# Substitutions in a minibinder against a MarR family transcriptional regulator

The target is a MarR family transcriptional regulator from Sphingomonadales.

Target sequence: MPARAPVFPDRKTGLGERHAPEGWTRDHRNSDDMTALGPLDELVGYHLRRASSAMKSDFTQTFAETAMRQVLFGVLSVVSAAPGTSQGKVGEALGIQRANMVALVNDLVDLGLVARKTARRDRRAFSLSLTPAGETKLREMLEQIRTHEDRMLQDLTTEERETLIALLRKVHAPTST

Starting binder: MKILTDSEKADAFHIADIIYFPEGGLTNEQEEERMEDAAYDLADKAGISPEEVMKHVGDAIKEIEAAQ

Structure prediction before any mutation:
């Protein structure tokens, strides 16, 4: 019996929340505390990497049962946003290799979550769309993801979350016109 | 699912090759059309739906990956 696990009776004192050095807590910040990071604290890229790592860690635990659930969310989300899209376009949007997309879409069709339309009159399109079950599955996964984000972003107001999204889009979605 | 003849199975592996080895100079859309055209051709030849062809292509891909 590990002495640490049951001793975590200090959970309400914060001991159960922390398995990392103190620098991983949500401490108050002021000018004096900034010297611990020095010039690093002024770099947006540093803070983006730290935030991304924290979000990714929690996301992985939220869908810990299989990496398949992360892929399922991605595919269902892209197909929902662009009904009639192709397998190749979905793979391109998600960074998934073509060979892996074939197996993935076949599995989703077999699970009844995605429909591949291959009408003979329209030979140009293996069009993808969500089935009703696929739409329900996507909604369920969105609810789980919202819960995870609410936990991770609990110190941000709704306005701050919207502002953060807008700023991040400027950083990673360059104007391509 | 239909059991493919040896010739039809070779066509399924050809479609898998299109997926793995894009032609130089084609856009992603053109490569997808090339794959889809081959899939429709196999569907016509084998008397099965294009949907069933893609399941055979998935099986061919698994065989290629297992041999590596």
């Amino acid at each position: 019996m590990p002495a640490r696990a049951p001793v975590f009776p200090d959970r309400k004192t914060g001991l159960g929340e922390r398995h990392a050095p103190e620098g991983w807590t949500r401490d108050h910040r002021n000018s004096d505390d900034m010297t611990a990071l020095g010039p690093l604290d002024e770099l947006v890229g540093y803070h983006l990497r730290r935030a991304s790592s924290a979000m990714k860690s929690d996301f992985t635990q939220t869908f810990a049962e299989t990496a398949m659930r992360q892929v399922l969310f991605g595919v269902l989300s892209v197909v929902s946003a662009a009904p009639g899209t192709s397998q190749g376009k979905v793979g391109e949007a998600l960074g998934i290799q073509r060979a892996n997309m074939v197996a993935l879409v076949n599995d989703l069709v077999d699970l009844g979550l995605v429909a591949r339309k291959t009408a003979r009159r329209d030979r140009r399109a293996f069009s993808l769309s969500l089935t009703p079950a696929g739409e329900t599955k996507l909604r369920e996964m969105l609810e789980q993801i919202r819960t995870h984000e609410d936990r991770m972003l609990q110190d941000l107001t709704t306005e701050e979350r919207e502002t953060l999204i807008a700023l991040l889009r400027k950083v990673h979605a360059p104007t391509s016109t | 699912m239909k059991i493919l003849t040896d010739s039809e199975k070779a066509d399924a592996f050809h479609i898998a090759d299109i997926i793995y080895f894009p032609e130089g100079g084609l856009t992603n859309e053109q490569e997808e059309e090339r794959m889809e055209d081959a899939a429709y051709d196999l569907a016509d030849k084998a008397g099965i739906s294009p949907e069933e062809v893609m399941k055979h292509v998935g099986d061919a891909i698994k065989e290629i990956e297992a041999a590596q």

All structures and binding effects here are computed predictions, and experiments might show something different.

## 1. G58S

G58S, in binder helix 3, leaves predicted affinity about the same. Glycine lightly contacts target V102 and N106, and serine only adds a glancing contact with A103. The starting binder remains the parent, the best design so far, from which each mutant is made.

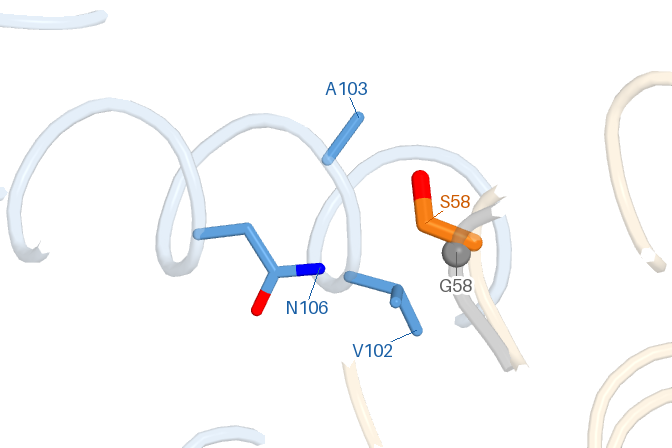
G58S beside target V102, A103 and N106, with the old side chain gray, the new one orange and target residues blue. These views use one predicted model apiece and draw its polar contacts as dashes; the description keeps to bonds found in a majority of the models.

## 2. N28S

N28S, in helix 2, is predicted to be tolerated, with no gain. Serine keeps the hydrogen bond to target E92 but loses the one to R98, which therefore seems dispensable. Neutral mutants like this are not carried forward.

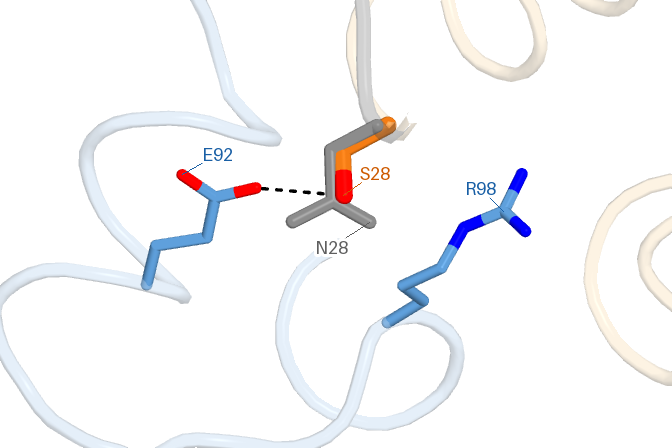
N28S with target E92 and R98.

## 3. I19K/E36P

I19K/E36P brings a large predicted loss and is dropped. In the parent, I19 in helix 1 rests against target R98 and A99, while E36 in helix 2 lies against A125 and F126 and hydrogen-bonds to the F126 backbone. The mutant cannot be placed reliably. A charge at a hydrophobic contact or a proline within a helix could each be responsible.

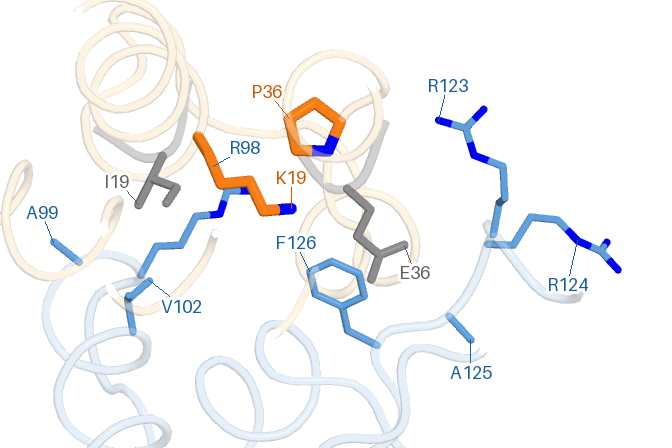
I19K/E36P laid onto the parent's pose, near target R98, A99, A125 and F126.

## 4. L26E/P50A

Predicted affinity hardly moves with L26E/P50A. Binder loop position 26 makes no lasting target contact with either side chain, and alanine in helix 3 preserves proline's packing against target T118 and F126. A new salt bridge from binder E31 to target R98 brings no net benefit.

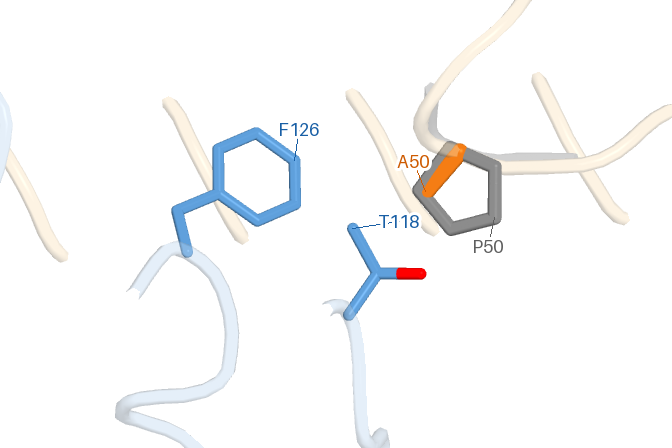
P50A with target T118 and F126.

## 5. D37G

D37G, in helix 2, is predicted to be neutral. The aspartate only grazes target R123, so there is apparently little to lose when glycine removes that contact.

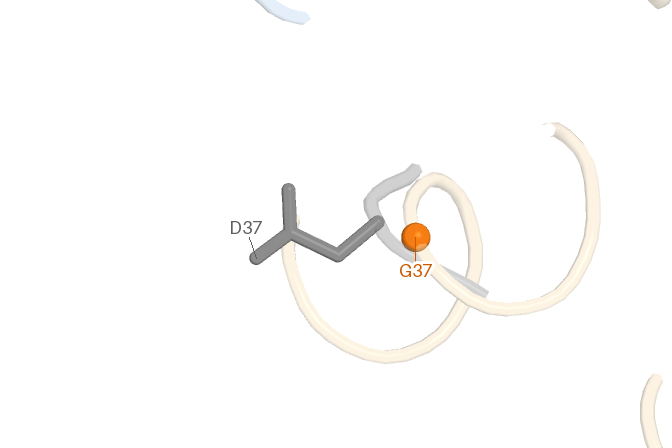
D37G, with no target residue close enough to draw.

## 6. D41N

D41N is expected to leave affinity essentially unchanged. Removing this helix 2 charge breaks a salt bridge with target R123, while binder Y40 gains contact with target R120. Either the bridge contributes little or the new packing offsets its loss.

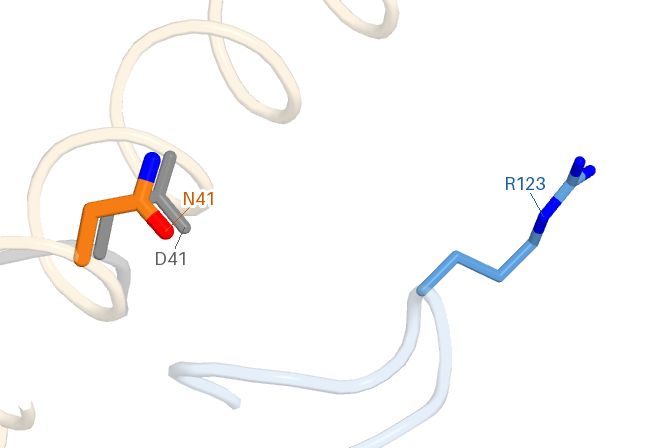
D41N with target R123.

## 7. E32Q/A39L

E32Q/A39L is a far poorer predicted binder and is discarded. In the parent's helix 2, E32 hydrogen-bonds to the backbone of target G88, and A39 touches target F126. The mutant has no dependable modelled arrangement. Glutamine may be a weaker partner for the backbone, or leucine may crowd F126, but the pair cannot separate these effects.

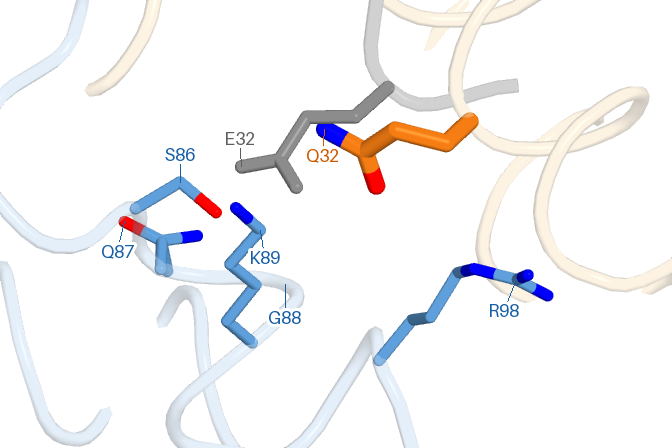
E32Q near target S86, Q87, G88 and K89.

## 8. D44W

D44W, in helix 2, is expected to reduce affinity and is not kept. The aspartate has no persistent target contact, and the mutant's placement is uncertain, so contacts do not explain the loss.

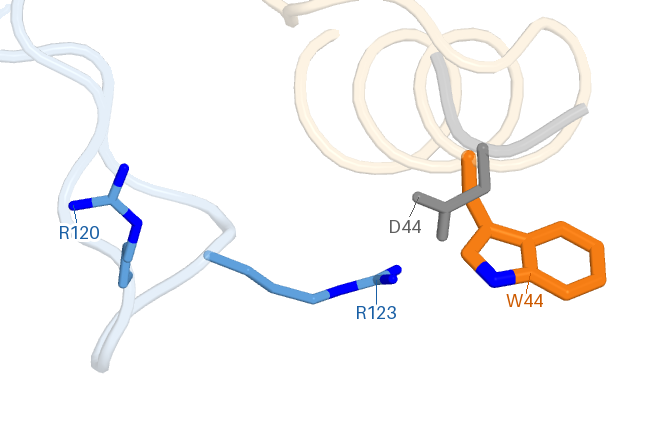
D44W near target R120 and R123.

## 9. K55H

With K55H, in helix 3, predicted affinity increases. Lysine forms a salt bridge with target D110, whereas histidine hydrogen-bonds to D110 and sits against both it and N106. The compact ring probably adds surface fit while retaining a polar link. This mutant becomes the parent.

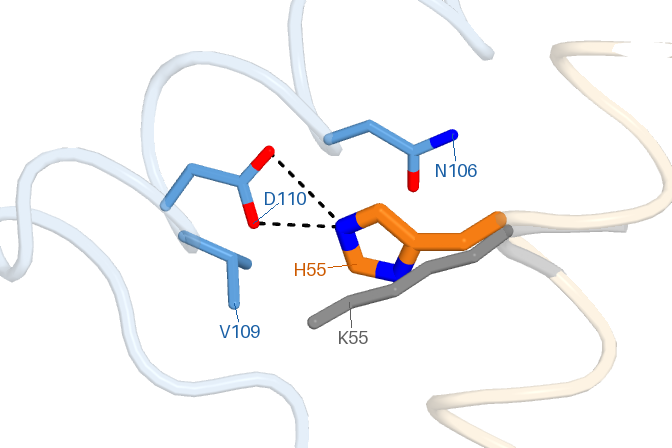
K55H with target N106, V109 and D110.

## 10. D44E

D44E makes no appreciable difference to predicted affinity. In the current parent, D44 forms a salt bridge with target R120. The longer glutamate loses it, suggesting that this bridge matters little.

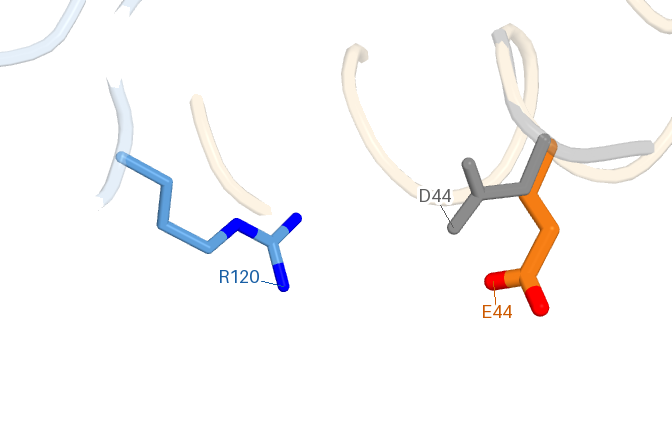
D44E with target R120.

## 11. E31V/E51N

E31V/E51N gives a predicted gain and becomes the parent. In helix 2, valine packs against target R98, which glutamate only brushed. In helix 3, asparagine trades a salt bridge with target R116 for hydrogen bonds to its backbone and side chain. Binder I19 also gains contact with target V102. Both the nonpolar packing and the directed hydrogen bonds could help, and neither substitution can be credited alone.

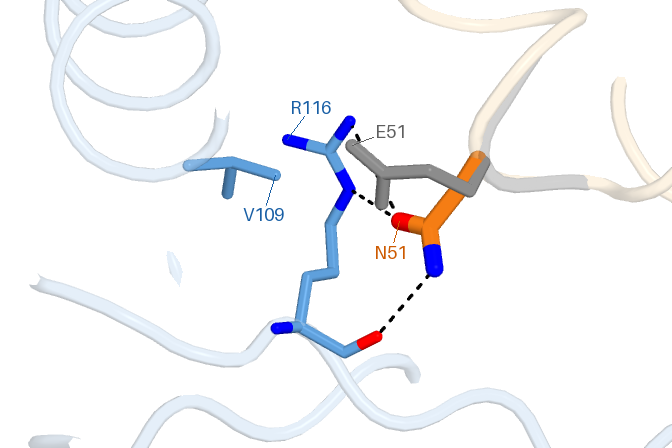
E51N with target V109 and R116.

## 12. I19Y/E65M

Predicted affinity decreases with I19Y/E65M, so the parent stays. Tyrosine gains a hydrogen bond to target Q87 but gives up isoleucine's contact with A99, and binder E32 loses its bond to the Q87 backbone. Position 65, in helix 3, only skims the target before and after. The bulkier tyrosine is thus the likelier cause, though it is not tested alone.

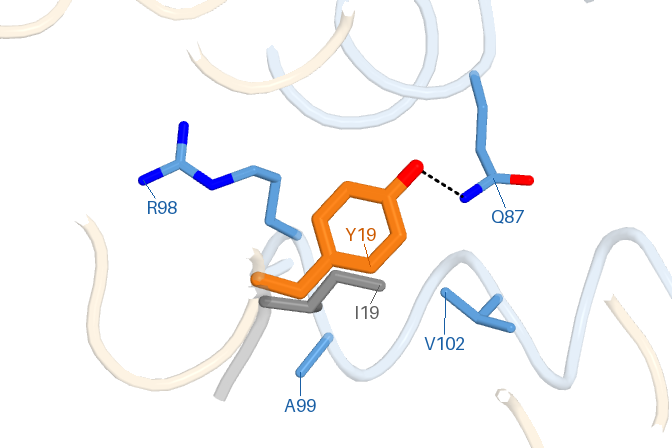
I19Y with target Q87, R98, A99 and V102.

## 13. N51W/M54L

N51W/M54L, in helix 3, is predicted to be severely damaging and is dropped. Tryptophan lies against target R116, K117 and F126 but lacks asparagine's hydrogen bonds to R116. Leucine retains most of methionine's contacts but no longer reaches target V102. Either loss could outweigh the added aromatic packing.

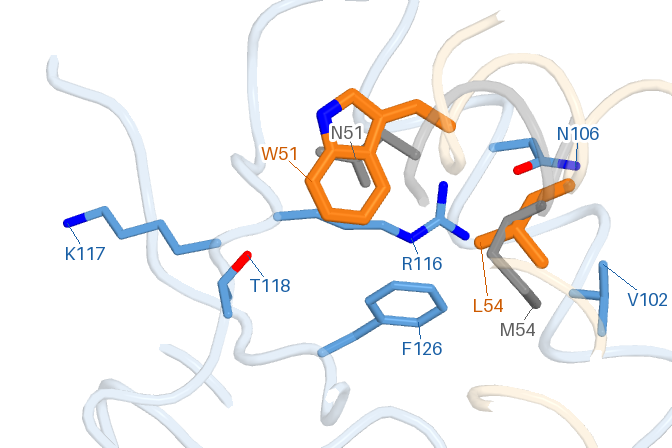
N51W/M54L with target V102, R116, K117 and F126.

## 14. E36L/N51S

E36L/N51S is predicted to bind about as well as the parent, which stays. Leucine lies along target R124, A125 and F126 without glutamate's backbone bond, and serine still hydrogen-bonds to target R116. Binder E32 loses its bonds to the target backbone, while binder D37 and D41 gain polar contacts with target R124. These changes may roughly cancel.

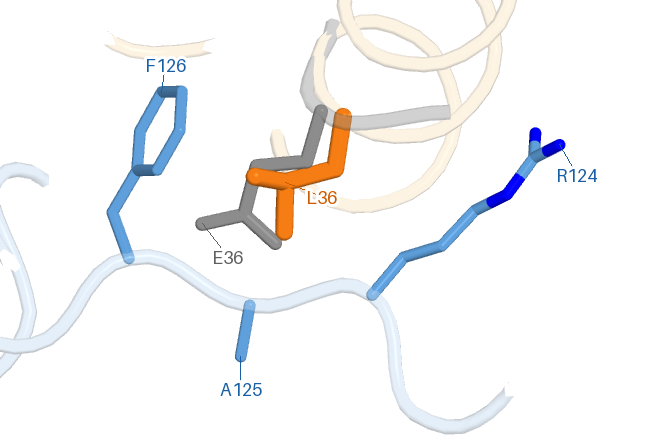
E36L with target R124, A125 and F126.

## 15. N51R

N51R sharply decreases predicted affinity and is discarded. Arginine contacts target V109 and forms a salt bridge with D110, abandoning R116. Together with the other variants here, this suggests that position 51 needs a polar link to R116, which another positive side chain is poorly suited to provide.

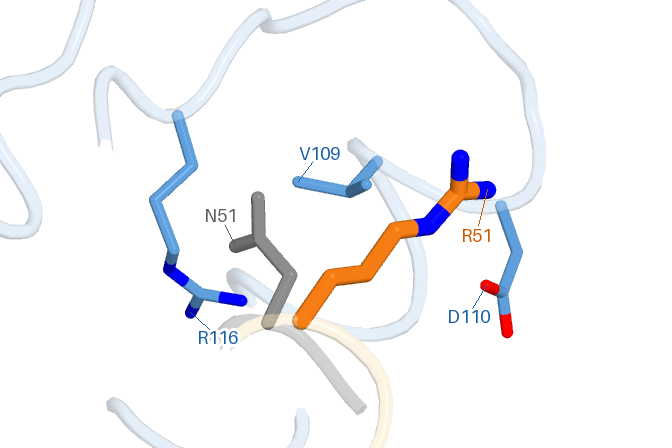
N51R with target V109, D110 and R116.

## 16. I61W

A large predicted loss follows I61W, in helix 3, and the parent is retained. Isoleucine fits against target A99 and V102, whereas tryptophan holds no stable contact. The ring is probably too large for this small hydrophobic patch.

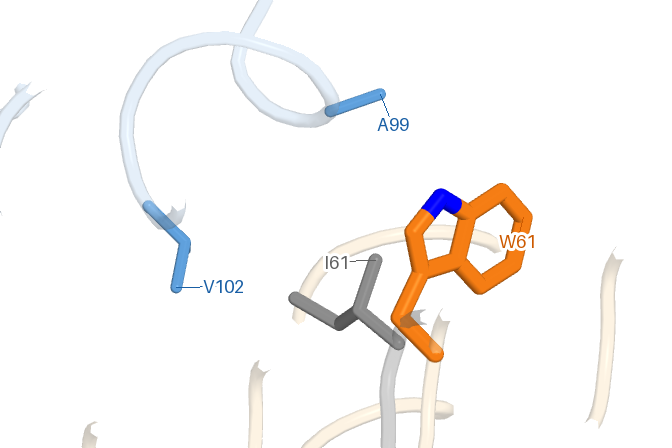
I61W with target A99 and V102.

## 17. M35Y/Y40F

M35Y/Y40F, in helix 2, is expected to enhance affinity and is carried forward. Where methionine touched target F126, Y35 hydrogen-bonds to Q87 and rests against R98. F40 keeps its contacts with target T118 and F126 and exchanges R120 for R124 and A125. Elsewhere, binder E33 gains contact with target R123, while binder A39, D44 and P50 give up contacts. Both rings may fit their surroundings better, but their separate contributions are unknown.

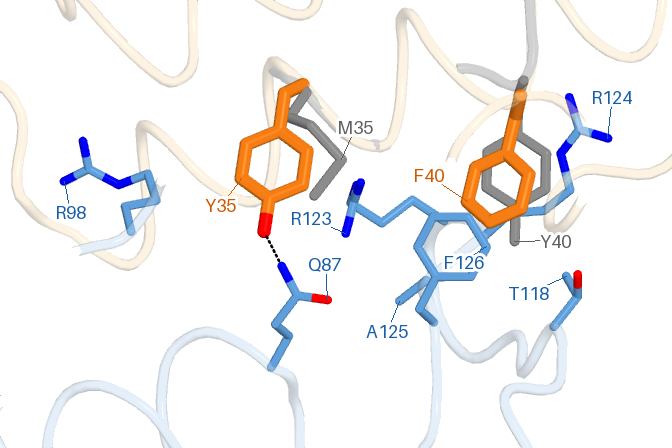
M35Y/Y40F with target Q87, R98, T118, R124, A125 and F126.

## The best design and what the target favors

The best design is E31V/M35Y/Y40F/E51N/K55H, a far better predicted binder than the start, with a confidently modelled interface.

Final sequence: MKILTDSEKADAFHIADIIYFPEGGLTNEQVEERYEDAAFDLADKAGISPNEVMHHVGDAIKEIEAAQ

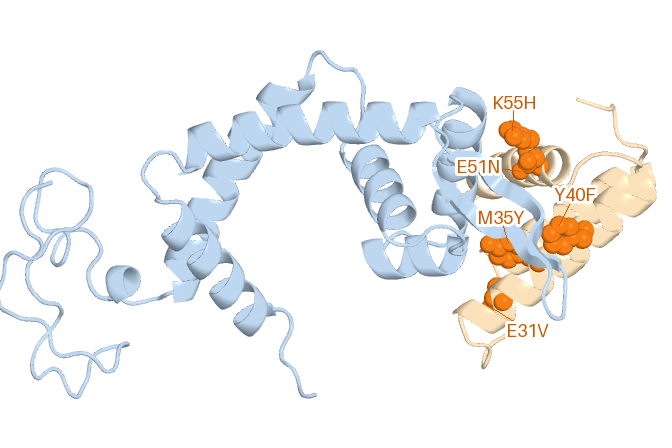
The final complex, with the target pale blue, the binder pale orange and side chains that differ from the start as orange spheres.

The predictions favor moderately sized hydrophobic side chains at binder I19, M54 and I61, covering the target helix around A99 and V102. Beside them, binder V31 and Y35 lie against target R98, while an aromatic ring at position 40 covers the target strands around T118 and F126. Support for most of these choices comes from paired substitutions.

Among polar contacts, the predictions favor a small hydrogen-bonding residue at binder position 51 facing target R116, and histidine at 55 facing N106 and D110. Binder E32 and E36 bond to the target backbone, though one mutant loses these bonds at no net predicted cost. Positions 28, 37, 41, 50 and 58 tolerate the substitutions tried, and the salt bridges from 41 and 44 appear dispensable.

The predictions argue against arginine at 51 and tryptophan at 44 or 61. They also disfavor the pairs I19K/E36P, E32Q/A39L, I19Y/E65M and N51W/M54L, suggesting caution with extra bulk or charge at fitted hydrophobic contacts, and with proline inside helix 2.